Engineer: This site sets two chemical problems side by side. One part is a greasy helix surface with aromatic rings nearby, which wants close nonpolar packing. The other is a strand that offers backbone hydrogen-bonding groups and an acidic side chain, which wants polar partners. The target is the Mth938-like domain-containing protein from Bacteria, and the binder is a 68-residue minibinder.

Target sequence: MATLELDENQAGYQIRAFKPGLIQVNDITFTQSIIISPDQLIENWAPQTAAALSAHALQLAVALKPDILLIGTGATHVFLPVEIYGELINQGIGVEIMDTSAACRTYNVLSAENRRVVAALIIQ
Starting binder sequence: DVPAIVLEALRVAQRALNEDLSEEELEEFIRRFEELVRRVFESRKRPVVFTFDAYRRAMIRKLRRLRQ

Predicted starting complex, target first:
Amino acid sequence: MATLELDENQAGYQIRAFKPGLIQVNDITFTQSIIISPDQLIENWAPQTAAALSAHALQLAVALKPDILLIGTGATHVFLPVEIYGELINQGIGVEIMDTSAACRTYNVLSAENRRVVAALIIQ
Amino acid sequence: DVPAIVLEALRVAQRALNEDLSEEELEEFIRRFEELVRRVFESRKRPVVFTFDAYRRAMIRKLRRLRQ
């Protein structure tokens, strides 16, 4: 698992394409789940399906200091147990859960508005 | 505080979907959920709007199945 960062001369991370099994960010293609913010990207995020999500796995997203955390649950929307994300809500983070395609679109919109948006994206 | 109200609303909705409820019990859970959601919106804090809407739709679908 590695963190990629943009330098000062690069445009922010934007999601160009998504389908189950593939996320394209700028000119880079990812085949595993990722966590993305405008200036940082965590590749090879461990959970590959919504069923594998845990509160522990989401702590990596918290480290990127989100005001808003989007959780993409994969090809379809899945309700997550409140226990998985409830502590983040207690910390004042705006948490939204949606299928990954919707999360990608929402991330692109919010990142353009200089909001501190983080998207944790299940690829499958 | 507002985070606690948001969490209670989400827990009410989660229970409404997961528990084996009568039509009347589910209607009560939906009323409680909407009361809590209203309080969140009155606080003018950033609500969990997409997730609230997803739960609302799922609870209404369950209610319609019970009423058939």
């Amino acid at each position: 698992m590695a963190t990629l960062e943009l330098d000062e001369n690069q445009a922010g991370y934007q999601i160009r394409a998504f389908k189950p099994g593939l996320i394209q960010v700028n000119d880079i293609t990812f085949t595993q789940s990722i966590i993305i913010s405008p200036d940082q990207l965590i590749e090879n995020w461990a959970p590959q399906t919504a069923a594998a999500l845990s509160a522990h796995a989401l702590q990596l997203a918290v480290a990127l200091k989100p005001d808003i955390l989007l959780i993409g649950t994969g090809a379809t929307h899945v309700f997550l147990p409140v226990e998985i994300y409830g502590e983040l809500i207690n910390q004042g983070i705006g948490v939204e859960i949606m299928d990954t395609s919707a999360a990608c679109r929402t991330y692109n919109v919010l990142s353009a508005e200089n909001r501190r948006v983080v998207a944790a994206l299940i690829i499958q | 505080d507002v985070p606690a109200i948001v969490l209670e609303a989400l827990r009410v909705a989660q229970r409404a979907l997961n528990e084996d409820l009568s039509e009347e019990e589910l209607e009560e859970f939906i009323r409680r959920f909407e009361e809590l959601v209203r309080r969140v919106f009155e606080s003018r804090k950033r609500p969990v709007v997409f997730t609230f809407d997803a739960y609302r739709r799922a609870m209404i679908r369950k209610l319609r199945r019970l009423r058939q």

How does the starting binder divide the work?

Analyst: Its helix 1 lies along the target's helical surface: P3, V6 and L7 pack on I89, L7 also reaches G86, L10 meets Y85, Q14 sits at V82 and L17 at F79. Helix 3 and the loop before it cover the strand. There V49, F50 and T51 hydrogen-bond to E96, F50 packs on I97 and M98, and A54, Y55 and A58 pack on F79. All of these structures are modelled, and each change in binding is a model's forecast, not a laboratory observation.

Engineer: Take P3A/L7Y/V49A first. Two swaps trim side chains, at helix 1's start and in the loop, while L7Y puts a bulky ring against G86 and I89. What happens?

Analyst: Predicted binding is sharply reduced, so the starting binder remains the baseline. The model finds no reliable placement for this design, so its new contacts can't be read. Tyrosine may simply be too large where leucine fitted, but the three swaps came together and none can be singled out.

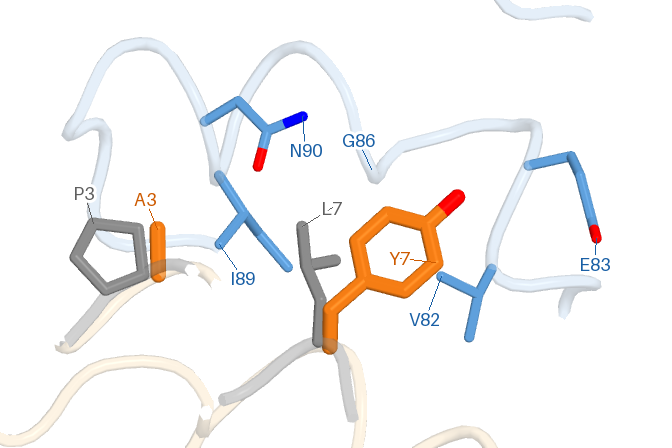
Binder swaps L7Y and P3A near target residues G86, I89 and N90, with the old side chains gray, the new ones orange and the target's blue. Throughout, dashed lines are the polar contacts of just the one model drawn; the discussion ignores those that don't recur across predictions.

Engineer: Next is P3F/V48N/T51H. P3 touches I89, V48 only grazes V95 and E96, and T51 bonds to E96 through both backbone and side chain, and to the backbone of I97 as well. Does histidine manage that job?

Analyst: Predicted binding drops sharply again, and the baseline stays. This design has no trustworthy pose either. Threonine is small and polar, and the larger histidine may not fit the same spot, though P3F and V48N could share the blame.

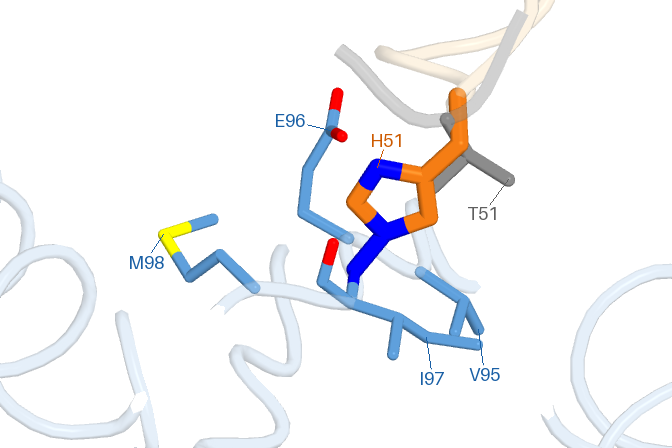
Binder swap T51H beside target residues E96, I97 and M98.

Engineer: Now P3N/V49F/F50Y: a polar residue at I89, a large ring in the loop, and a hydroxyl added to the ring that packs on I97 and M98.

Analyst: Predicted binding is improved, and this design becomes the baseline, carrying N3, F49 and Y50. The listed contacts are the same as before: N3 still packs on I89, F49 and Y50 keep their backbone hydrogen bonds to E96, and Y50 still covers I97 and M98. The contacts therefore don't explain the gain.

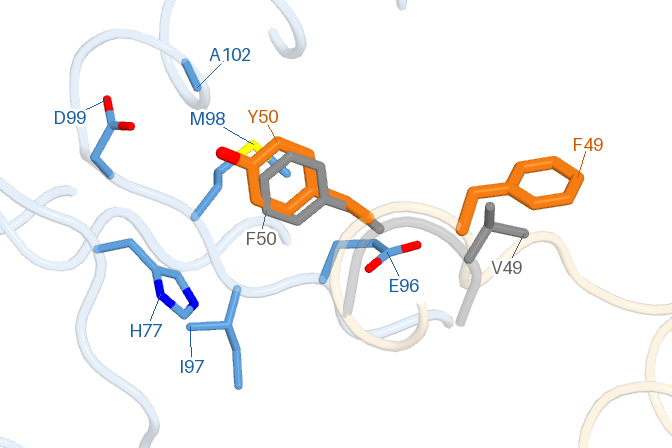
Binder swaps F50Y and V49F near target residues E96, I97 and M98.

Engineer: From there, L10F/R46A/A58K. L10 packs on the target's Y85, R46 lightly touches G92 and G94, and A58 packs on F79. Is more bulk useful?

Analyst: Predicted binding is far lower, so the baseline holds. Yet F10 reaches both Y85 and I89, K58 still packs on F79, R11 now packs on V82, and Y55 gains a hydrogen bond to Y85. Only A46 loses its light touch. One possible cost is lysine's charge against a nonpolar ring, but more contacts clearly don't guarantee a better prediction.

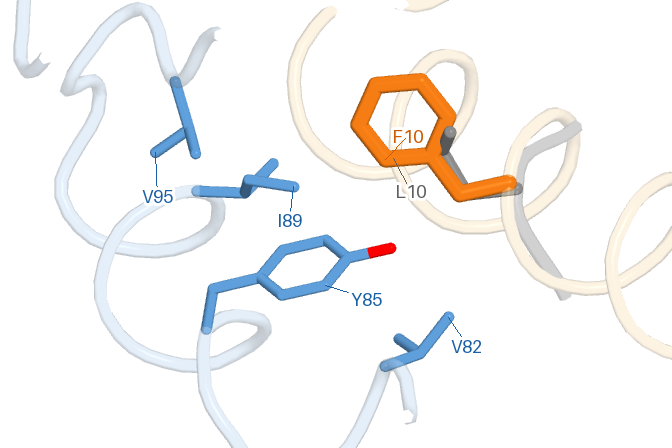
Binder swap L10F near target residues V82, Y85 and I89.

Engineer: What about K45P/P47R/Y55H? K45 makes no steady contact, P47 grazes E96, and Y55 packs on F79.

Analyst: Predicted binding is essentially unchanged, so the baseline is kept. H55 still packs on F79, perhaps because histidine is also aromatic. R47 brushes G94 and V95 instead of E96, and P45 remains without a steady contact.

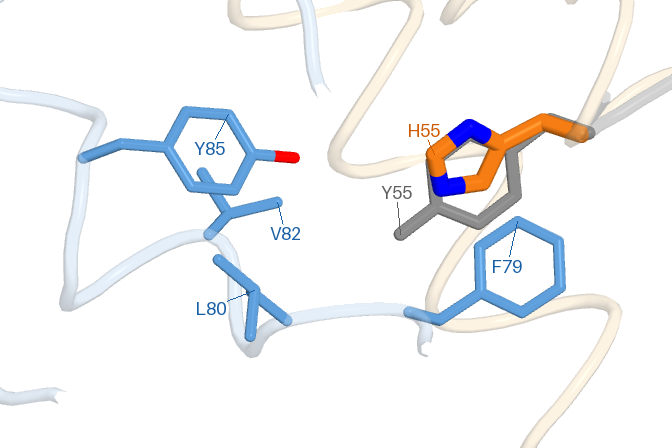
Binder swap Y55H near target residues F79 and Y85.

Engineer: Then V6I/Y55H keeps that histidine and adds a slightly larger nonpolar side chain against I89.

Analyst: This time predicted binding is reduced, and the baseline stays. I6 still packs on I89 and H55 on F79, so the contact list doesn't show where the loss comes from.

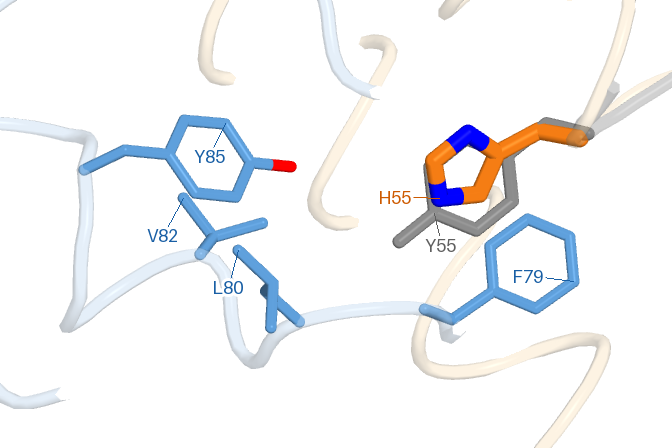
Binder swap Y55H near target residues F79 and Y85, in the design that also carries V6I.

Engineer: Next, N3D/L7M/L10M changes three helix 1 positions facing I89, G86 and Y85. Can flexible methionines stand in for the leucines?

Analyst: Predicted binding falls sharply, leaving the baseline in place. The model gives no dependable pose. Aspartate would bring a charge to nonpolar I89, which may hurt, but the methionines changed at the same time.

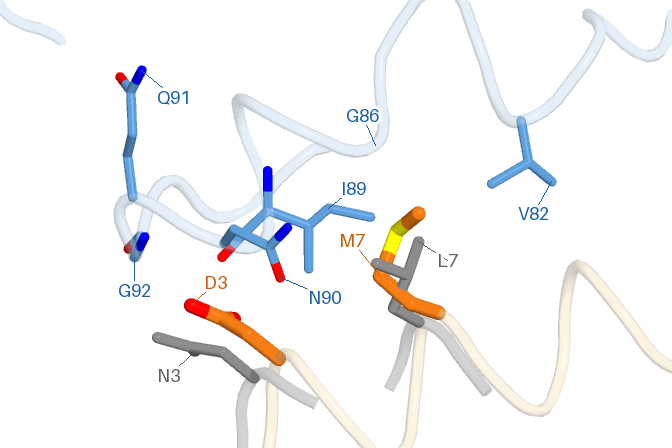
Binder swaps L7M and N3D laid onto the earlier design's pose, near target residues G86, I89 and N90.

Engineer: V6I/R11L/Y55H returns to the earlier pair and adds leucine at position 11, where arginine only grazes V82.

Analyst: Predicted binding is level with the baseline, which stays. Since V6I/Y55H alone was predicted to be weaker, adding R11L appears to recover the loss in that setting. L11 packs on V82, a plausible match of nonpolar side chains.

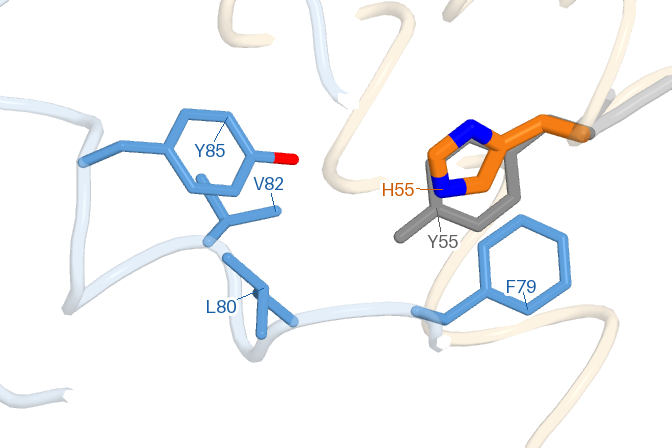
Binder swap Y55H near target residues F79 and Y85, in the design that also carries V6I and R11L.

Engineer: Now Q14L/F49R. Q14 packs on V82 while its side chain hydrogen-bonds to V82's backbone. F49 bonds to E96 through its own backbone.

Analyst: Predicted binding is greatly reduced, and the baseline survives. No reliable pose emerges. Leucine cannot replace glutamine's side-chain hydrogen bond, which may matter, but F49R is not separated from it.

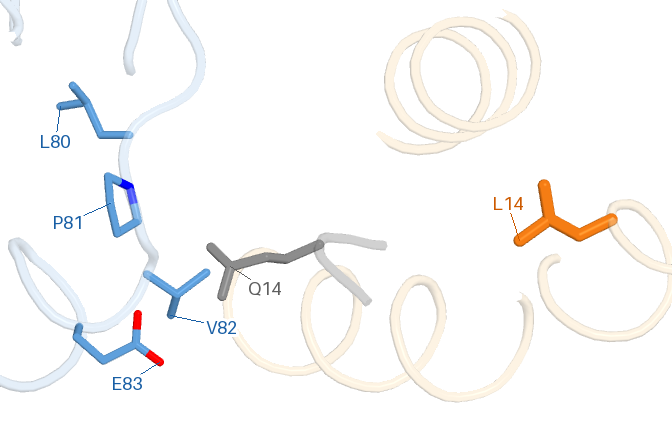
Binder swap Q14L laid onto the earlier design's pose, near target residues P81, V82 and E83.

Engineer: T51G/Y55L strips the side chain at the strand and replaces the ring at F79 with a nonpolar chain.

Analyst: It costs a great deal of predicted binding, so there is no new baseline. L55 still packs on F79, but G51 merely grazes E96, and the hydrogen bonds to E96 and I97 are gone. Glycine has no side chain to make them, which is a likely part of the loss.

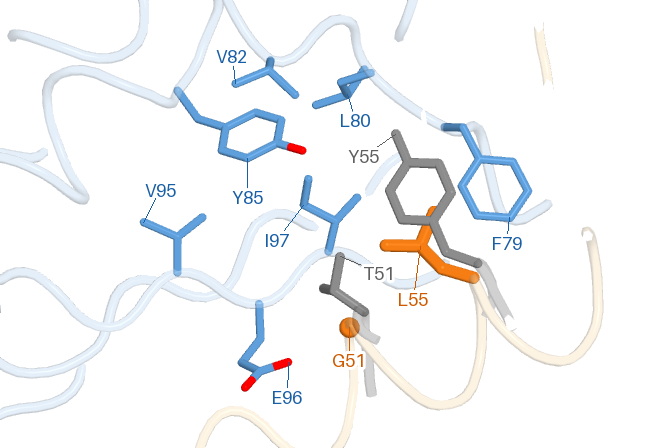
Binder swaps T51G and Y55L near target residues F79, E96 and I97.

Engineer: And L7M/L10N? Here the second swap puts a polar group beside Y85.

Analyst: Predicted binding is sharply reduced, and the baseline remains. The contacts look richer: M7 packs on V82, G86 and I89, N10 both packs on and hydrogen-bonds to Y85, and Q14 adds contacts with L80, P81 and Y85. Asparagine may pay a price for sitting where a nonpolar leucine did, though M7 could contribute.

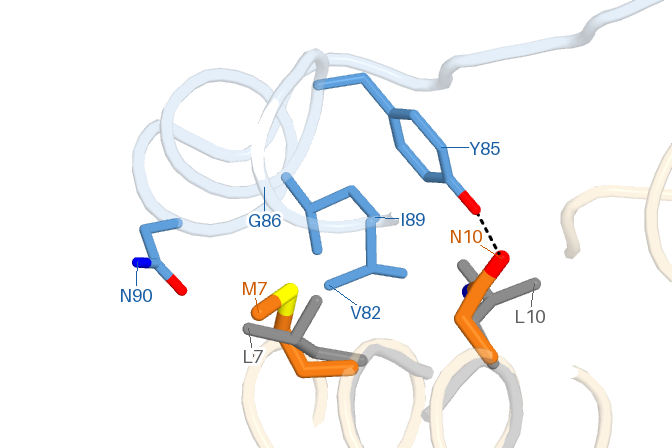
Binder swaps L7M and L10N near target residues V82, Y85, G86 and I89.

Engineer: V6I/Y55F keeps a ring at F79 but drops its hydroxyl.

Analyst: Predicted binding is unchanged, and so is the baseline. I6 packs on I89 and F55 on F79. Beside V6I, phenylalanine fares better than histidine did, possibly because it is the less polar ring.

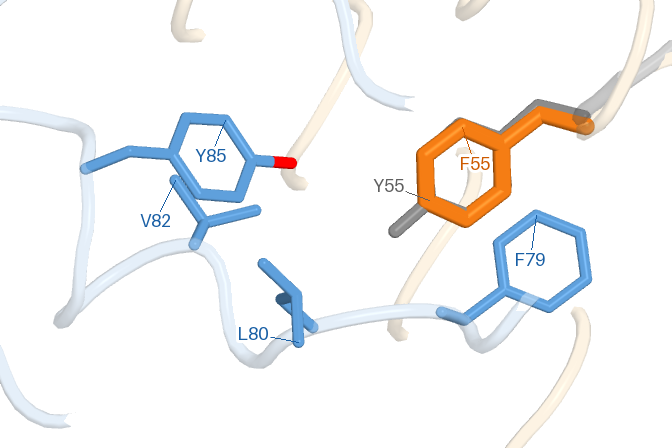
Binder swap Y55F near target residues F79 and Y85.

Engineer: Next is L7V/R39E/S43A. L7V trims the side chain at G86 and I89, while R39 and S43 sit on helix 2, away from the target.

Analyst: Predicted binding is improved, and the baseline now adds V7, E39 and A43. V7 keeps both of its contacts. L10 and R11 now pack on V82, and R11 forms a salt bridge with E83, while F49 loses its backbone bond to E96. The smaller valine may suit the space, but the helix 2 swaps can't be ruled out.

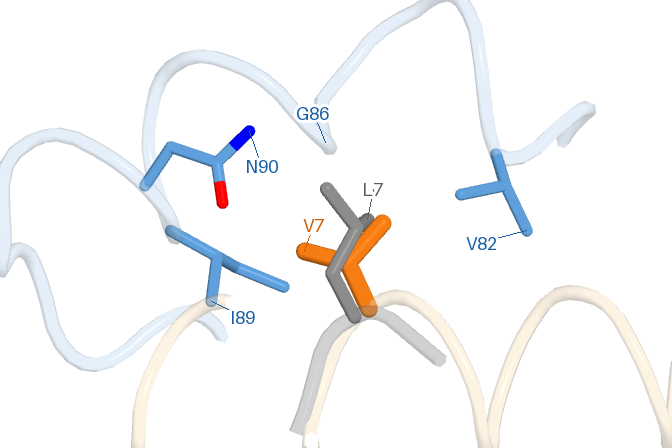
Binder swap L7V near target residues G86, I89 and N90.

Engineer: V7T/F49E/A58G makes position 7 polar, places an acid where F49 packs on E96, and trims the residue at F79.

Analyst: Predicted binding is much reduced, so the baseline stands. T7 swaps its packing on G86 and I89 for a hydrogen bond to N90, G58 loses F79, and L10 loses V82. E49 regains the backbone bond to E96, but two negative side chains close together may repel.

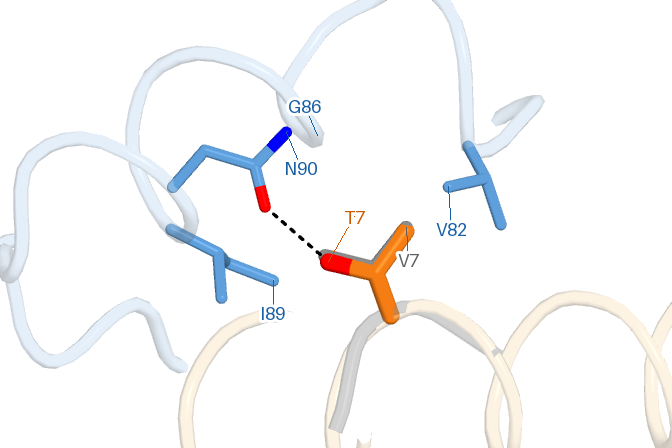
Binder swap V7T near target residues G86, I89 and N90.

Engineer: With V6F/L17N/A58M, a ring faces I89, while a polar residue and a longer nonpolar one face F79.

Analyst: Predicted binding is reduced, and the baseline is retained. F6 still packs on I89 and M58 on F79, and N3 gains a hydrogen bond to N90's backbone. But N17 only brushes F79, and L10 loses V82. Polar asparagine is probably a poorer partner for that ring than leucine, though its share of the loss is unknown.

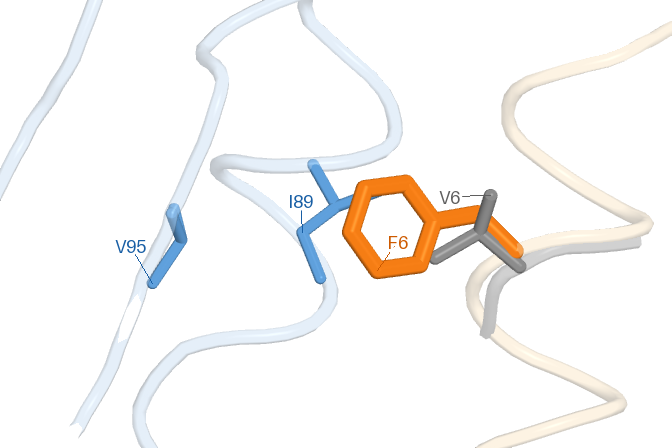
Binder swap V6F near target residues I89 and V95.

Engineer: Q14N/T51E/Y55M shortens the side chain at V82, puts an acid near E96, and removes the ring at F79.

Analyst: Predicted binding is reduced, with no change of baseline. N14 keeps its hydrogen bond to V82's backbone but not the packing. M55 still packs on F79. E51 loses every bond to E96 and I97's backbone, turning to H77, F79 and I97, and Y50 no longer packs on I97. N3 trades packing on N90 for a hydrogen bond to I89's backbone. Like charges at E51 and E96 could explain part of this.

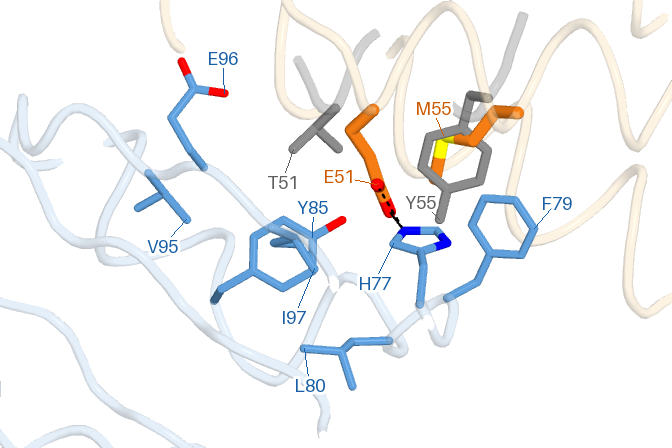
Binder swaps T51E and Y55M near target residues H77, F79, E96 and I97.

Engineer: Finally, F49G/F52L. F49 packs on E96, while F52 has no steady target contact.

Analyst: Predicted binding is improved, and this design is the new baseline. G49 only grazes E96 and L52 still makes no steady contact, so the interface doesn't explain the gain.

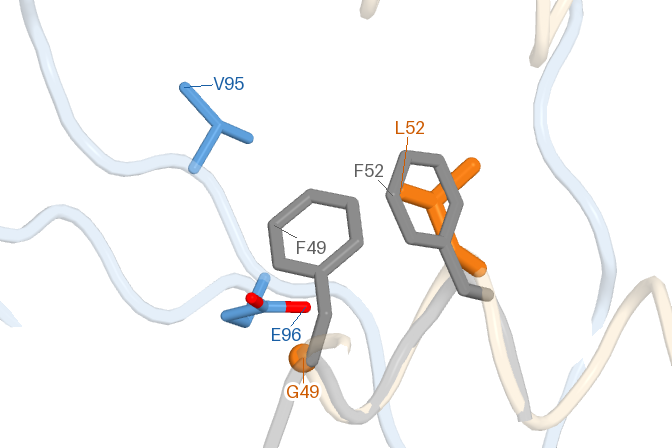
Binder swaps F49G and F52L near target residues V95 and E96.

Engineer: So which design leads overall?

Analyst: That last one, with predicted binding far better than the starting binder's. It carries P3N/L7V/R39E/S43A/V49G/F50Y/F52L.

Final binder sequence: DVNAIVVEALRVAQRALNEDLSEEELEEFIRRFEELVREVFEARKRPVGYTLDAYRRAMIRKLRRLRQ

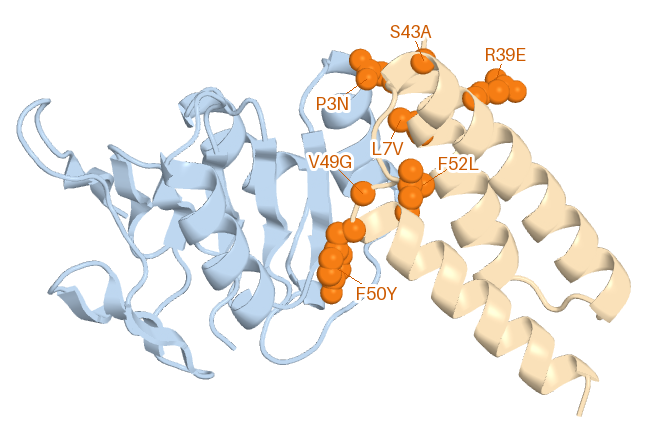
The whole final complex, with the target pale blue, the binder pale orange and the side chains that differ from the start shown as orange spheres.

Engineer: What does this target want from a binder?

Analyst: On helix 1, the predictions favor compact nonpolar side chains: valine at 6 and 7 against I89, and leucine at 10 against Y85 and V82. Isoleucine at 6 is mostly tolerated. Q14 is worth keeping for both its packing and its hydrogen bond at V82, and L17 for F79. Asparagine at 3 belongs to an improved design, though its own share is unproven.

At the strand, T51 is the residue to protect, since histidine, glycine and glutamate there all came with losses. Y50 joins it, covering I97 and M98. Around F79, small A58 is favored, while position 55 accepts other aromatic rings fairly well. Position 49 can be glycine, whereas designs with arginine or glutamate there fared badly.

The things to avoid are polar replacements in the nonpolar patch, extra acids near E96, and judging a design by its number of contacts. Most swaps came in groups, so these are leanings for single positions, not proofs. One loose end is R46, which sits near the target's R115 with the same charge; changing it alone remains untested.